# Mutations in a minibinder against a bacterial ABC transporter ATP-binding protein

Target, a bacterial ABC transporter ATP-binding protein: MSPAIEVTDLRYRYHDGTEALRGITFSIERGDCVGLLGPNGSGKSTLLLHLNGILPEKARNTGHVRIMGEAVTAESLERVRRRVGLLFQDPDDQLFCATVEEDVAFGPRQLGLPEEEVQQRARDALARVGLRDYGHRATHHLSQGEKRRACLAGVLTCKPDILVLDEPTSGLDPRGRREFKTLLREIHATRLIATHDLELVVELCPRSIILDQGQIIADGPTRELLNDEELMLAHGLERPHILRHIHPH

Starting binder: GKLSDEEILDVIDEFLDDLDERFEEELKKSKDLSPEEIKKLKKRFKRKKMRVRYIAYNLFFGIVKDKKEKREDLKKELKEIIKRVFNEN

Predicted complex (target, then binder):
């Protein structure tokens, strides 16, 4: 059985000259939950955009990313986007329809599912994220926490095999962050979570990958990596409070 | 007939390149912006551009909307997507 995600020697430079990825190689097994750590500008978001084919531009002749055993190409793009659900960092960059219902139903409708199934999925997803009966509401009138939940609902309605999450708790107050982490814990798809929220990573991700300056610096058991204070400080990361009192022996 | 997958990607990429040019022209007209404000605008623009690409892929490679028709039809739909992503109101 192939890994859920395989990335081999992935390199990428934006048009403005920024070299965001400088040879990324890793794989994630089906069902795993992996933390993607690193300082701002390390390439985390750029890497996630390669996993559902938004990058590179034109999506042709890449060969460097495989999803559920299938290489990401122009020919496979439709199949890849069905398998990979992406949660953008800023919900205002992801929500684009006038109402919550329209946004959440967009994905399954574009997959060609029967309208009855589209509506059932939308209702189920909204209920699952605690937004039952929000369908009629305007998306830009929602609180940030509600917007984040609406985005997650829209991703879940497509029933992806893989979730790639870009800073999913960023901008939430403490209660909102805790509630959103509870939602994420209940999702059993393969997950790659790019975040600065190291407590989330300790709670949800047995394995972590540390990215800095477009390169993988470390890849291994989360608690071992996050307890390595020298490694963490060298790459602009702080050891989580929860781990400061745990004896490494 | 129907446009190939590569032709559709070419149209999307050409349209996004044009959007880049228009954005850079607008930045040149904005003489009161600090370097930090320009950096924030560029970052937000890149994110919205990637969202446009994502939506375009869903629409043009989805089963519900056939990959067909003339380049002009695709460009018309891309303009609507950009309006919704960038302007919204």
């Amino acid at each position: 059985m192939s890994p859920a995600i395989e990335v081999t020697d992935l390199r990428y430079r934006y048009h403005d000259g920024t070299e965001a990825l400088r040879g990324i190689t890793f794989s994630i097994e089906r069902g795993d939950c992996v933390g993607l750590l690193g300082p701002n500008g390390s390439g985390k978001s750029t890497l996630l955009l390669h996993l559902n084919g938004i990058l590179p531009e034109k999506a042709r002749n890449t060969g460097h990313v495989r999803i559920m055993g299938e290489a990401v190409t122009a020919e496979s793009l439709e199949r890849v986007r069905r398998r990979v659900g992406l949660l953008f960092q800023d919900p205002d960059d992801q929500l684009f329809c006038a109402t919550v219902e329209e946004d959440v139903a967009f994905g399954p409708r574009q997959l060609g599912l029967p309208e009855e199934e589209v509506q059932q999925r939308a209702r189920d997803a909204l209920a699952r994220v605690g937004l039952r009966d929000y369908g009629h509401r305007a998306t830009h009138h929602l609180s940030q926490g509600e917007k984040r939940r609406a985005c997650l609902a829209g991703v879940l309605t497509c029933k992806p095999d893989i979730l790639v999450l870009d800073e999913p708790t960023s901008g939430l107050d403490p209660r909102g962050r805790r509630e959103f982490k509870t939602l994420l814990r209940e999702i059993h798809a393969t997950r790659l979570i790019a975040t600065h929220d190291l407590e989330l990573v300790v709670e949800l991700c047995p394995r972590s990958i540390i990215l800095d300056q477009g390169q993988i610096i470390a890849d291994g058991p989360t608690r071992e990596l996050l307890n390595d204070e020298e490694l963490m400080l060298a790459h602009g990361l702080e050891r989580p409070h929860i781990l400061r009192h745990i004896h490494p022996h | 007939g129907k446009l190939s997958d590569e032709e559709i990607l070419d149209v999307i990429d050409e349209f996004l390149d044009d959007l880049d040019e228009r954005f850079e022209e607008e930045l040149k007209k904005s003489k009161d912006l600090s370097p930090e404000e320009i950096k924030k605008l560029k970052k937000r623009f890149k994110r919205k551009k990637m969202r446009v690409r994502y939506i375009a892929y869903n629409l043009f490679f989805g089963i519900v909307k056939d990959k067909k028709e003339k380049r002009e039809d695709l460009k018309k739909e891309l303009k609507e997507i950009i309006k919704r992503v960038f302007n919204e109101n």

All structures and effects described here are unverified predictions from a structural model, not measurements.

## Binder helix 2 and the adjoining loop

In the first step, R53H/Y54W/F61K seemed to diminish predicted affinity. In the starting binder, R53 had hydrogen-bonded to the backbone of target I54 and lain against target I54 and E57. Binder Y54 had also touched target I54, and F61 had rested on target L77. The variant could not be placed reliably, so the loss could not be traced to any one mutation.

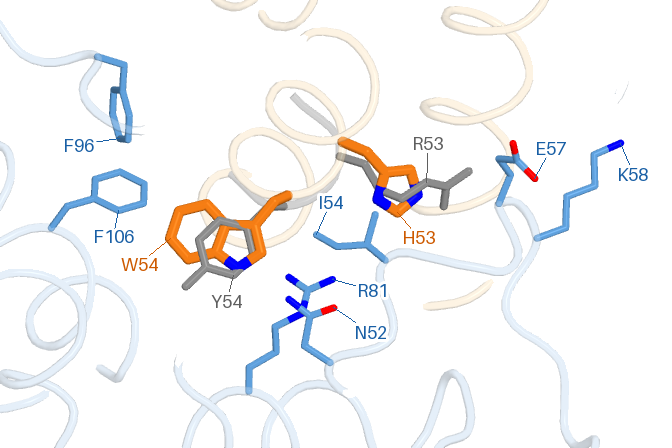
Y54W and R53H near target I54, E57, R81 and F96, with old side chains in gray, new ones in orange and target residues in blue. These views use one predicted model apiece and draw its polar contacts as dashes; the text follows the consensus of the predictions, so the two can differ.

With G62P/R84N, computed affinity was diminished relative to the starting design. Binder G62, in the loop after helix 2, had only grazed target E78, R81 and Q110, while R84 in helix 3 had leaned on target F96. No dependable complex emerged. Proline may have restricted the loop, although it was not tested alone.

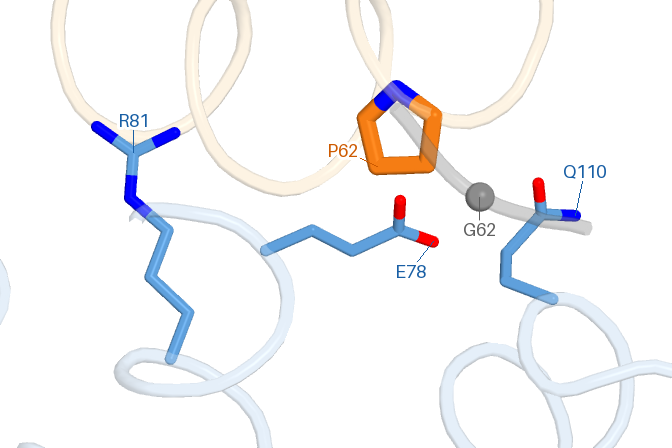
G62P beside target E78, R81 and Q110.

The next step, E6N/K46R/R53E, was a predicted regression. Binder E6 and K46 had made only marginal contact with target R60 and Y14, respectively. The binding mode became uncertain, but the charge reversal at binder position 53 was a plausible cause, since it would put an acid near target E57 and remove a hydrogen-bond donor.

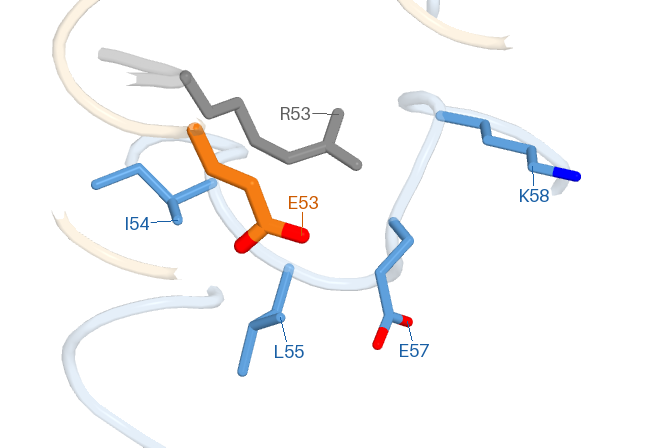
R53E beside target I54, L55, E57 and K58.

Adding G62F was expected to make binding weaker. A large ring replaced the binder glycine near target E78, R81 and Q110, and the model found no convincing arrangement. The ring may have suited these polar surroundings poorly, or the loop may have needed glycine's flexibility.

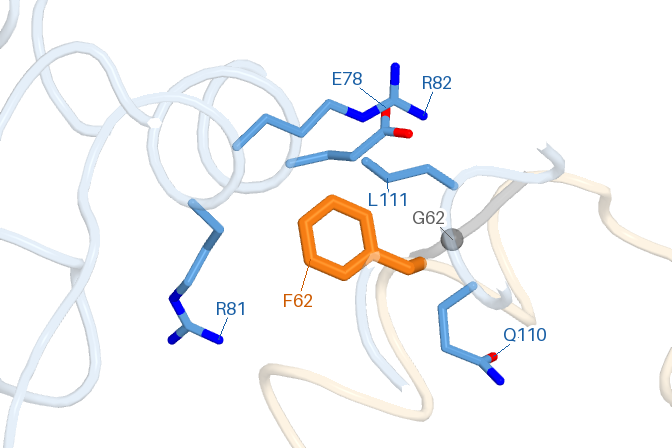
G62F among target E78, R81, R82, Q110 and L111.

With R53K included, the binder was predicted to track the starting design closely. Lysine kept the backbone hydrogen bond and packing with target I54 but no longer touched target E57. Binder R47 gained a salt bridge to target D90, while binder R51 left target F96 and binder D5 came close to the like-charged target E78. Either long, basic side chain apparently served at position 53, and the mutation was not kept.

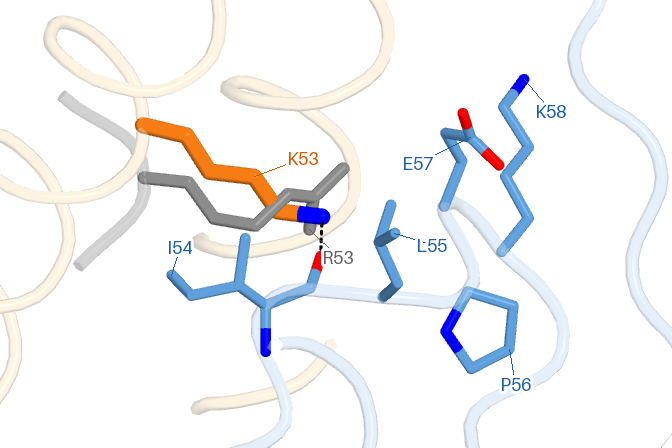
R53K alongside target residues I54 to K58.

## Binder helices 1 and 3 and their neighbors

When the binder took on D5E/D10E/I55L, its modelled engagement with the target was impaired. In helix 1, D5 had skimmed target A74 and E75, and D10 had formed a salt bridge with target R60. In helix 2, I55 had sat against target F96. Each mutation was chemically conservative, yet the complex was poorly defined, and the contacts did not show why.

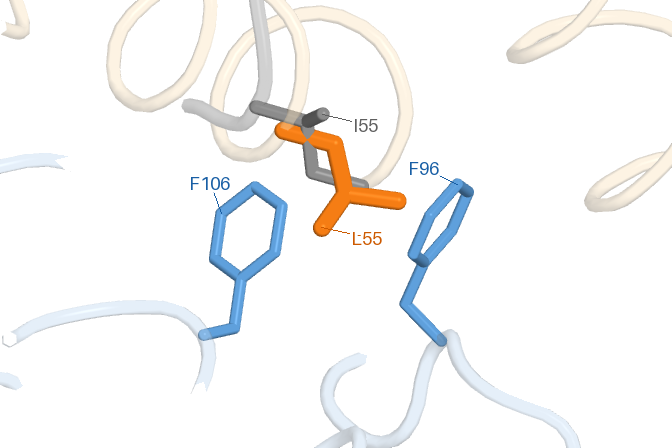
I55L near target F96 and F106.

D13Y/N58S/R84M seemed to lower predicted affinity. Binder D13 had hydrogen-bonded to the backbone of target K58, N58 had hydrogen-bonded to target R81 and touched F106, and R84 had contacted target F96. No trustworthy placement was obtained. Tyrosine lacks aspartate's charge and serine is shorter than asparagine, so either hydrogen bond could have suffered.

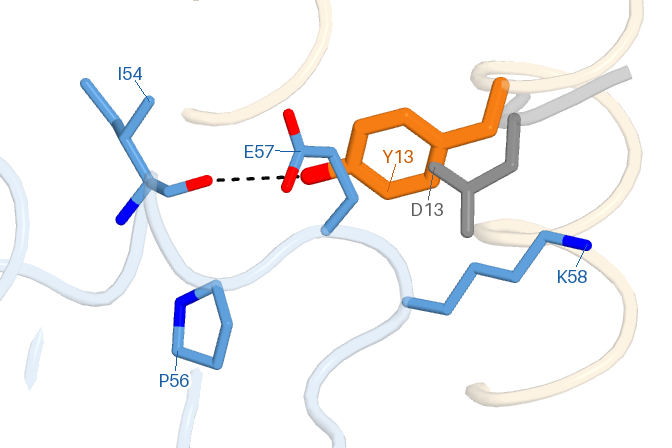
D13Y near target I54, P56, E57 and K58.

With F61L/R84N, computed affinity was greatly improved, and this variant became the best design so far. Binder L61 only brushed target L77, R81 and Q110, and N84 had no persistent contact. Elsewhere, binder L9 reached target L77, D20 met target H15, and R47 paired with target D90, while R51 left target F96 and Y54 left target I54. The smaller side chains may have let the helices settle differently, but neither mutation could be credited alone.

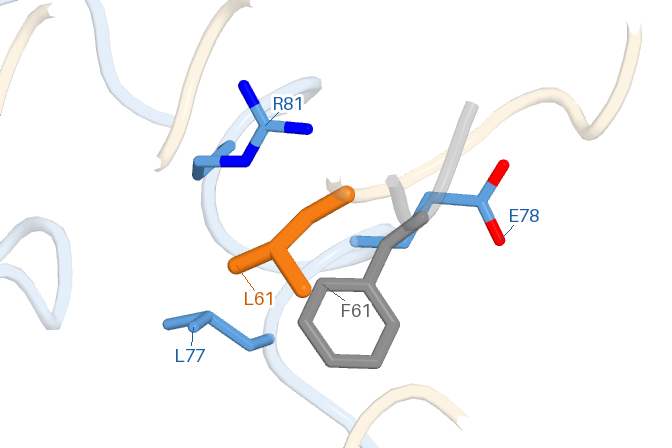
F61L beside target L77, E78 and R81.

## The target-facing side of helix 2

The step to N58P was predicted to be a severe regression from the best design so far. Binder N58 had lain against target F96 and F106, with its backbone hydrogen-bonded to target Q110. The variant had no well-defined position on the target. Proline lacks a backbone NH and probably distorted the end of the helix.

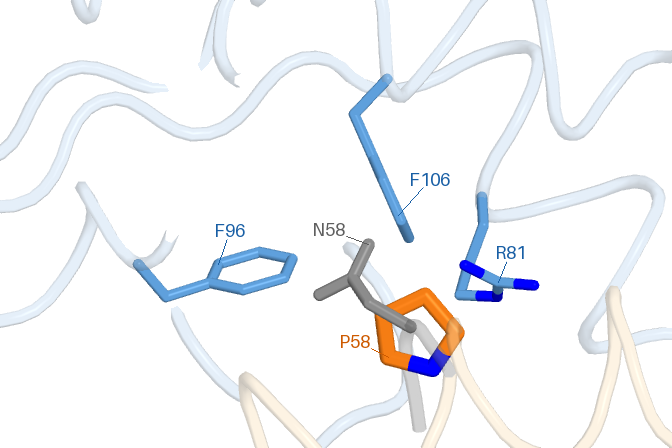
N58P laid onto the earlier design's pose, near target R81, F96 and F106.

Adding R47V was expected to make binding much weaker. The binder arginine had formed salt bridges with target D90 and D93, whereas valine merely touched D93. Binder Y54 shifted from target Q94 and F96 toward I54, and binder D20 lost target H15. New contacts, including a hydrogen bond from the binder Y57 backbone to target R81, did not compensate. This acidic patch appeared to need a positive partner.

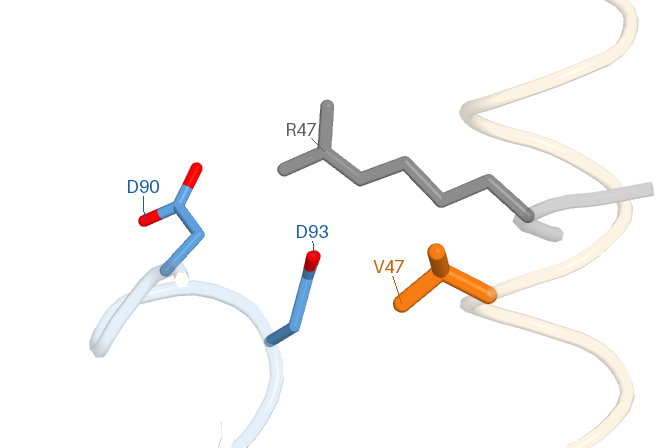
R47V facing target D90 and D93.

With Y57L included, the binder was predicted to outbind the best design so far, and the mutation was carried forward. The tyrosine had contacted target I54 and L77, whereas leucine contacted target I54 and R81. Binder Y54 also regained target I54. A compact hydrophobic side chain may have allowed helix 2 to fit more closely.

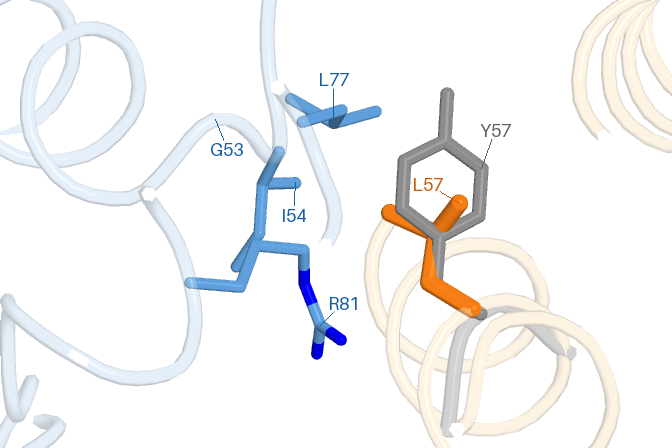
Y57L among target G53, I54, L77 and R81.

When the binder took on R53F/Y54H/N58F, its modelled engagement was badly impaired. Binder R53 had hydrogen-bonded to the backbone of target I54 and P56, and N58 to target R81 and Q110. Binder Y54 had nestled among target I54, F88, Q94 and F96, bonding to the Q94 backbone. The complex could no longer be modelled with confidence, perhaps because phenylalanine side chains cannot form these hydrogen bonds and histidine is shorter than tyrosine.

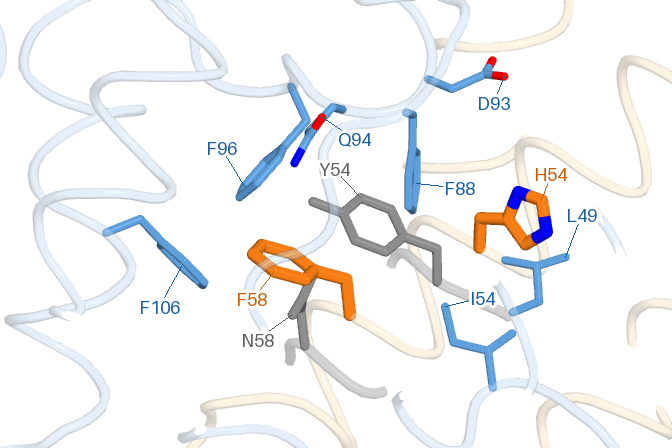
Y54H and N58F near target I54, F88, Q94, F96 and F106.

## The rim and center of the interface

G62N seemed to diminish predicted affinity sharply. Where the binder glycine had scarcely met target E78 and Q110, asparagine packed against and hydrogen-bonded to Q110. However, binder R51 and Y54 lost their hydrogen bonds to the backbone of target D93 and Q94, respectively, and binder N58 left target F96. A gain at the rim may have come at the center's expense.

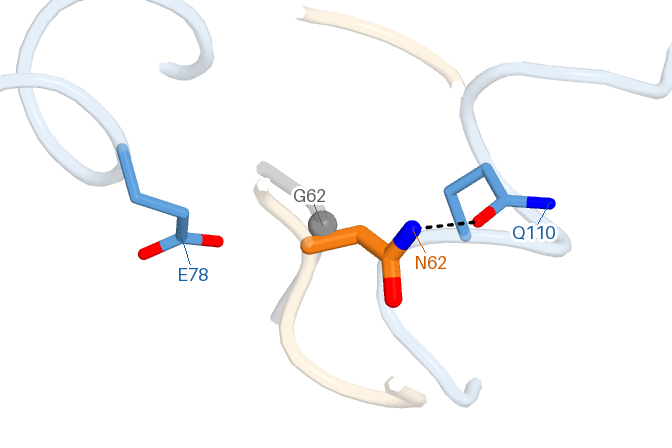
G62N beside target E78 and Q110.

With D20N/K46D, computed affinity was greatly diminished. Binder N20 still touched target H15, but D46, replacing a lysine that had rested on target Y14, lay close to target D16. Binder K42 gained contact with D16, and R53 stopped packing against target I54. Repulsion between the aspartates was a likely explanation, although D20N could have contributed.

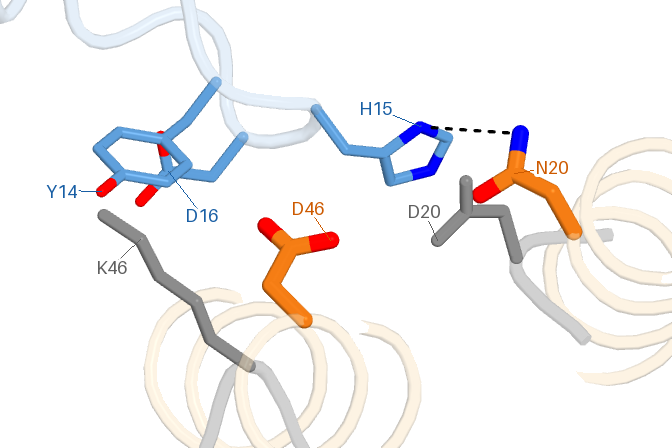
K46D and D20N near target Y14, H15 and D16.

The following step, M50I/L59I/G62N, was a predicted improvement and became the best design so far. Binder I50 retained methionine's contacts with target L49, I54 and L55, I59 stayed on target F106, and N62 touched target Q110 without hydrogen-bonding to it. Binder L61 gained target E78 and N58 again left target F96, but the hydrogen bonds of R51 and Y54 survived. Since G62N alone had fared badly, one or both isoleucines presumably changed how it was accommodated.

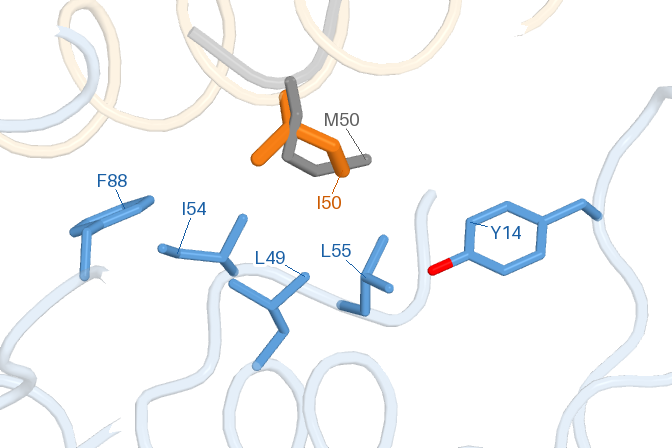
M50I among target Y14, L49, I54, L55 and F88.

Adding R51Y/Y54L was expected to make binding far weaker. Binder R51 had hydrogen-bonded to the backbone of target D92, D93 and L95, and Y54 had bonded to the Q94 backbone while contacting target I54, F88 and F96. No credible complex was found. Tyrosine probably could not replace arginine's spread of donors, and leucine offered neither a ring nor a hydroxyl.

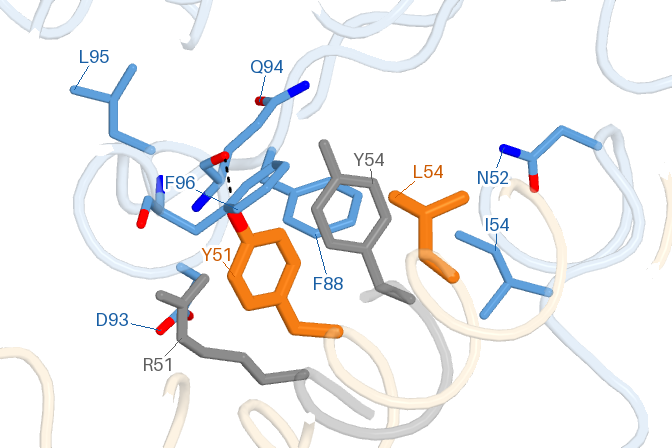
R51Y and Y54L near target I54, F88, D93, Q94, L95 and F96.

With K46R included, the binder was predicted to perform about as well as the best design so far. Arginine kept lysine's contact with target Y14 and its salt bridge to D16, and added a hydrogen bond to target T18. Binder I63 gained target E78, but I50 lost target I54 and L55. These changes may have offset each other, and the mutation was not kept.

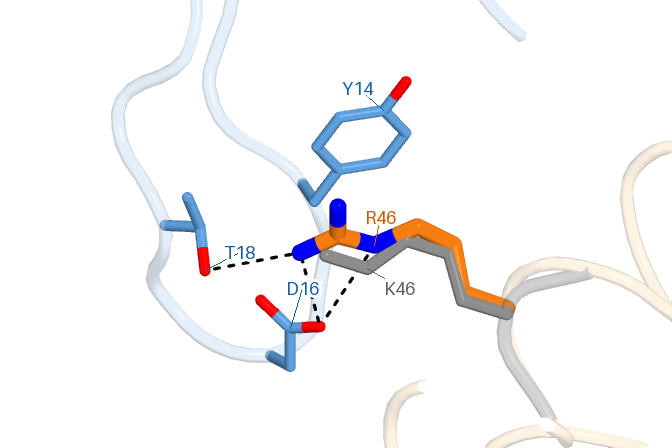
K46R beside target Y14, D16 and T18.

## The complex and the target's preferences

The best design overall carried M50I/Y57L/L59I/F61L/G62N/R84N. It had a confidently modelled interface and was predicted to bind far better than the starting design.

Final binder: GKLSDEEILDVIDEFLDDLDERFEEELKKSKDLSPEEIKKLKKRFKRKKIRVRYIALNIFLNIVKDKKEKREDLKKELKEIIKNVFNEN

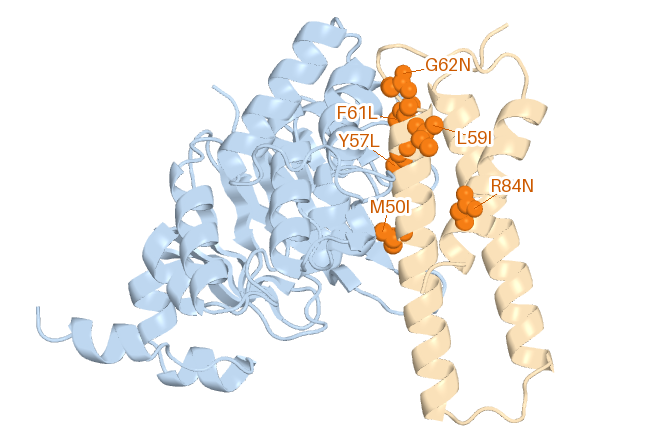
The whole final complex, with the target in pale blue, the binder in pale orange and side chains that differ from the start as orange spheres.

The predictions favored an interface carried by binder helix 2, with basic side chains facing the target's acids and exposed backbone. Binder R47 paired with target D90 and D93, and R51 bonded to the target backbone at D92, D93 and L95. Lysine or arginine served at binder position 46, beside target D16, and at position 53, against the target I54 backbone. Binder Y54 and N58 combined packing with hydrogen bonds, although their importance was mostly inferred from combined mutations.

Around these polar contacts, the predictions favored aliphatic side chains: binder I50 against target L49, I54 and L55, I55 and I59 against target F96 and F106, and L57 and L61 toward target I54, L77 and R81. Of these, only L57 was shown to help on its own.

The predictions disfavored valine at binder position 47, proline at 58, phenylalanine at 62, and combinations that put acids at 46 or 53 or replaced Y54. Asparagine at 62 was tolerated only alongside M50I/L59I, suggesting that an added contact at the rim was not worth losing the central hydrogen bonds.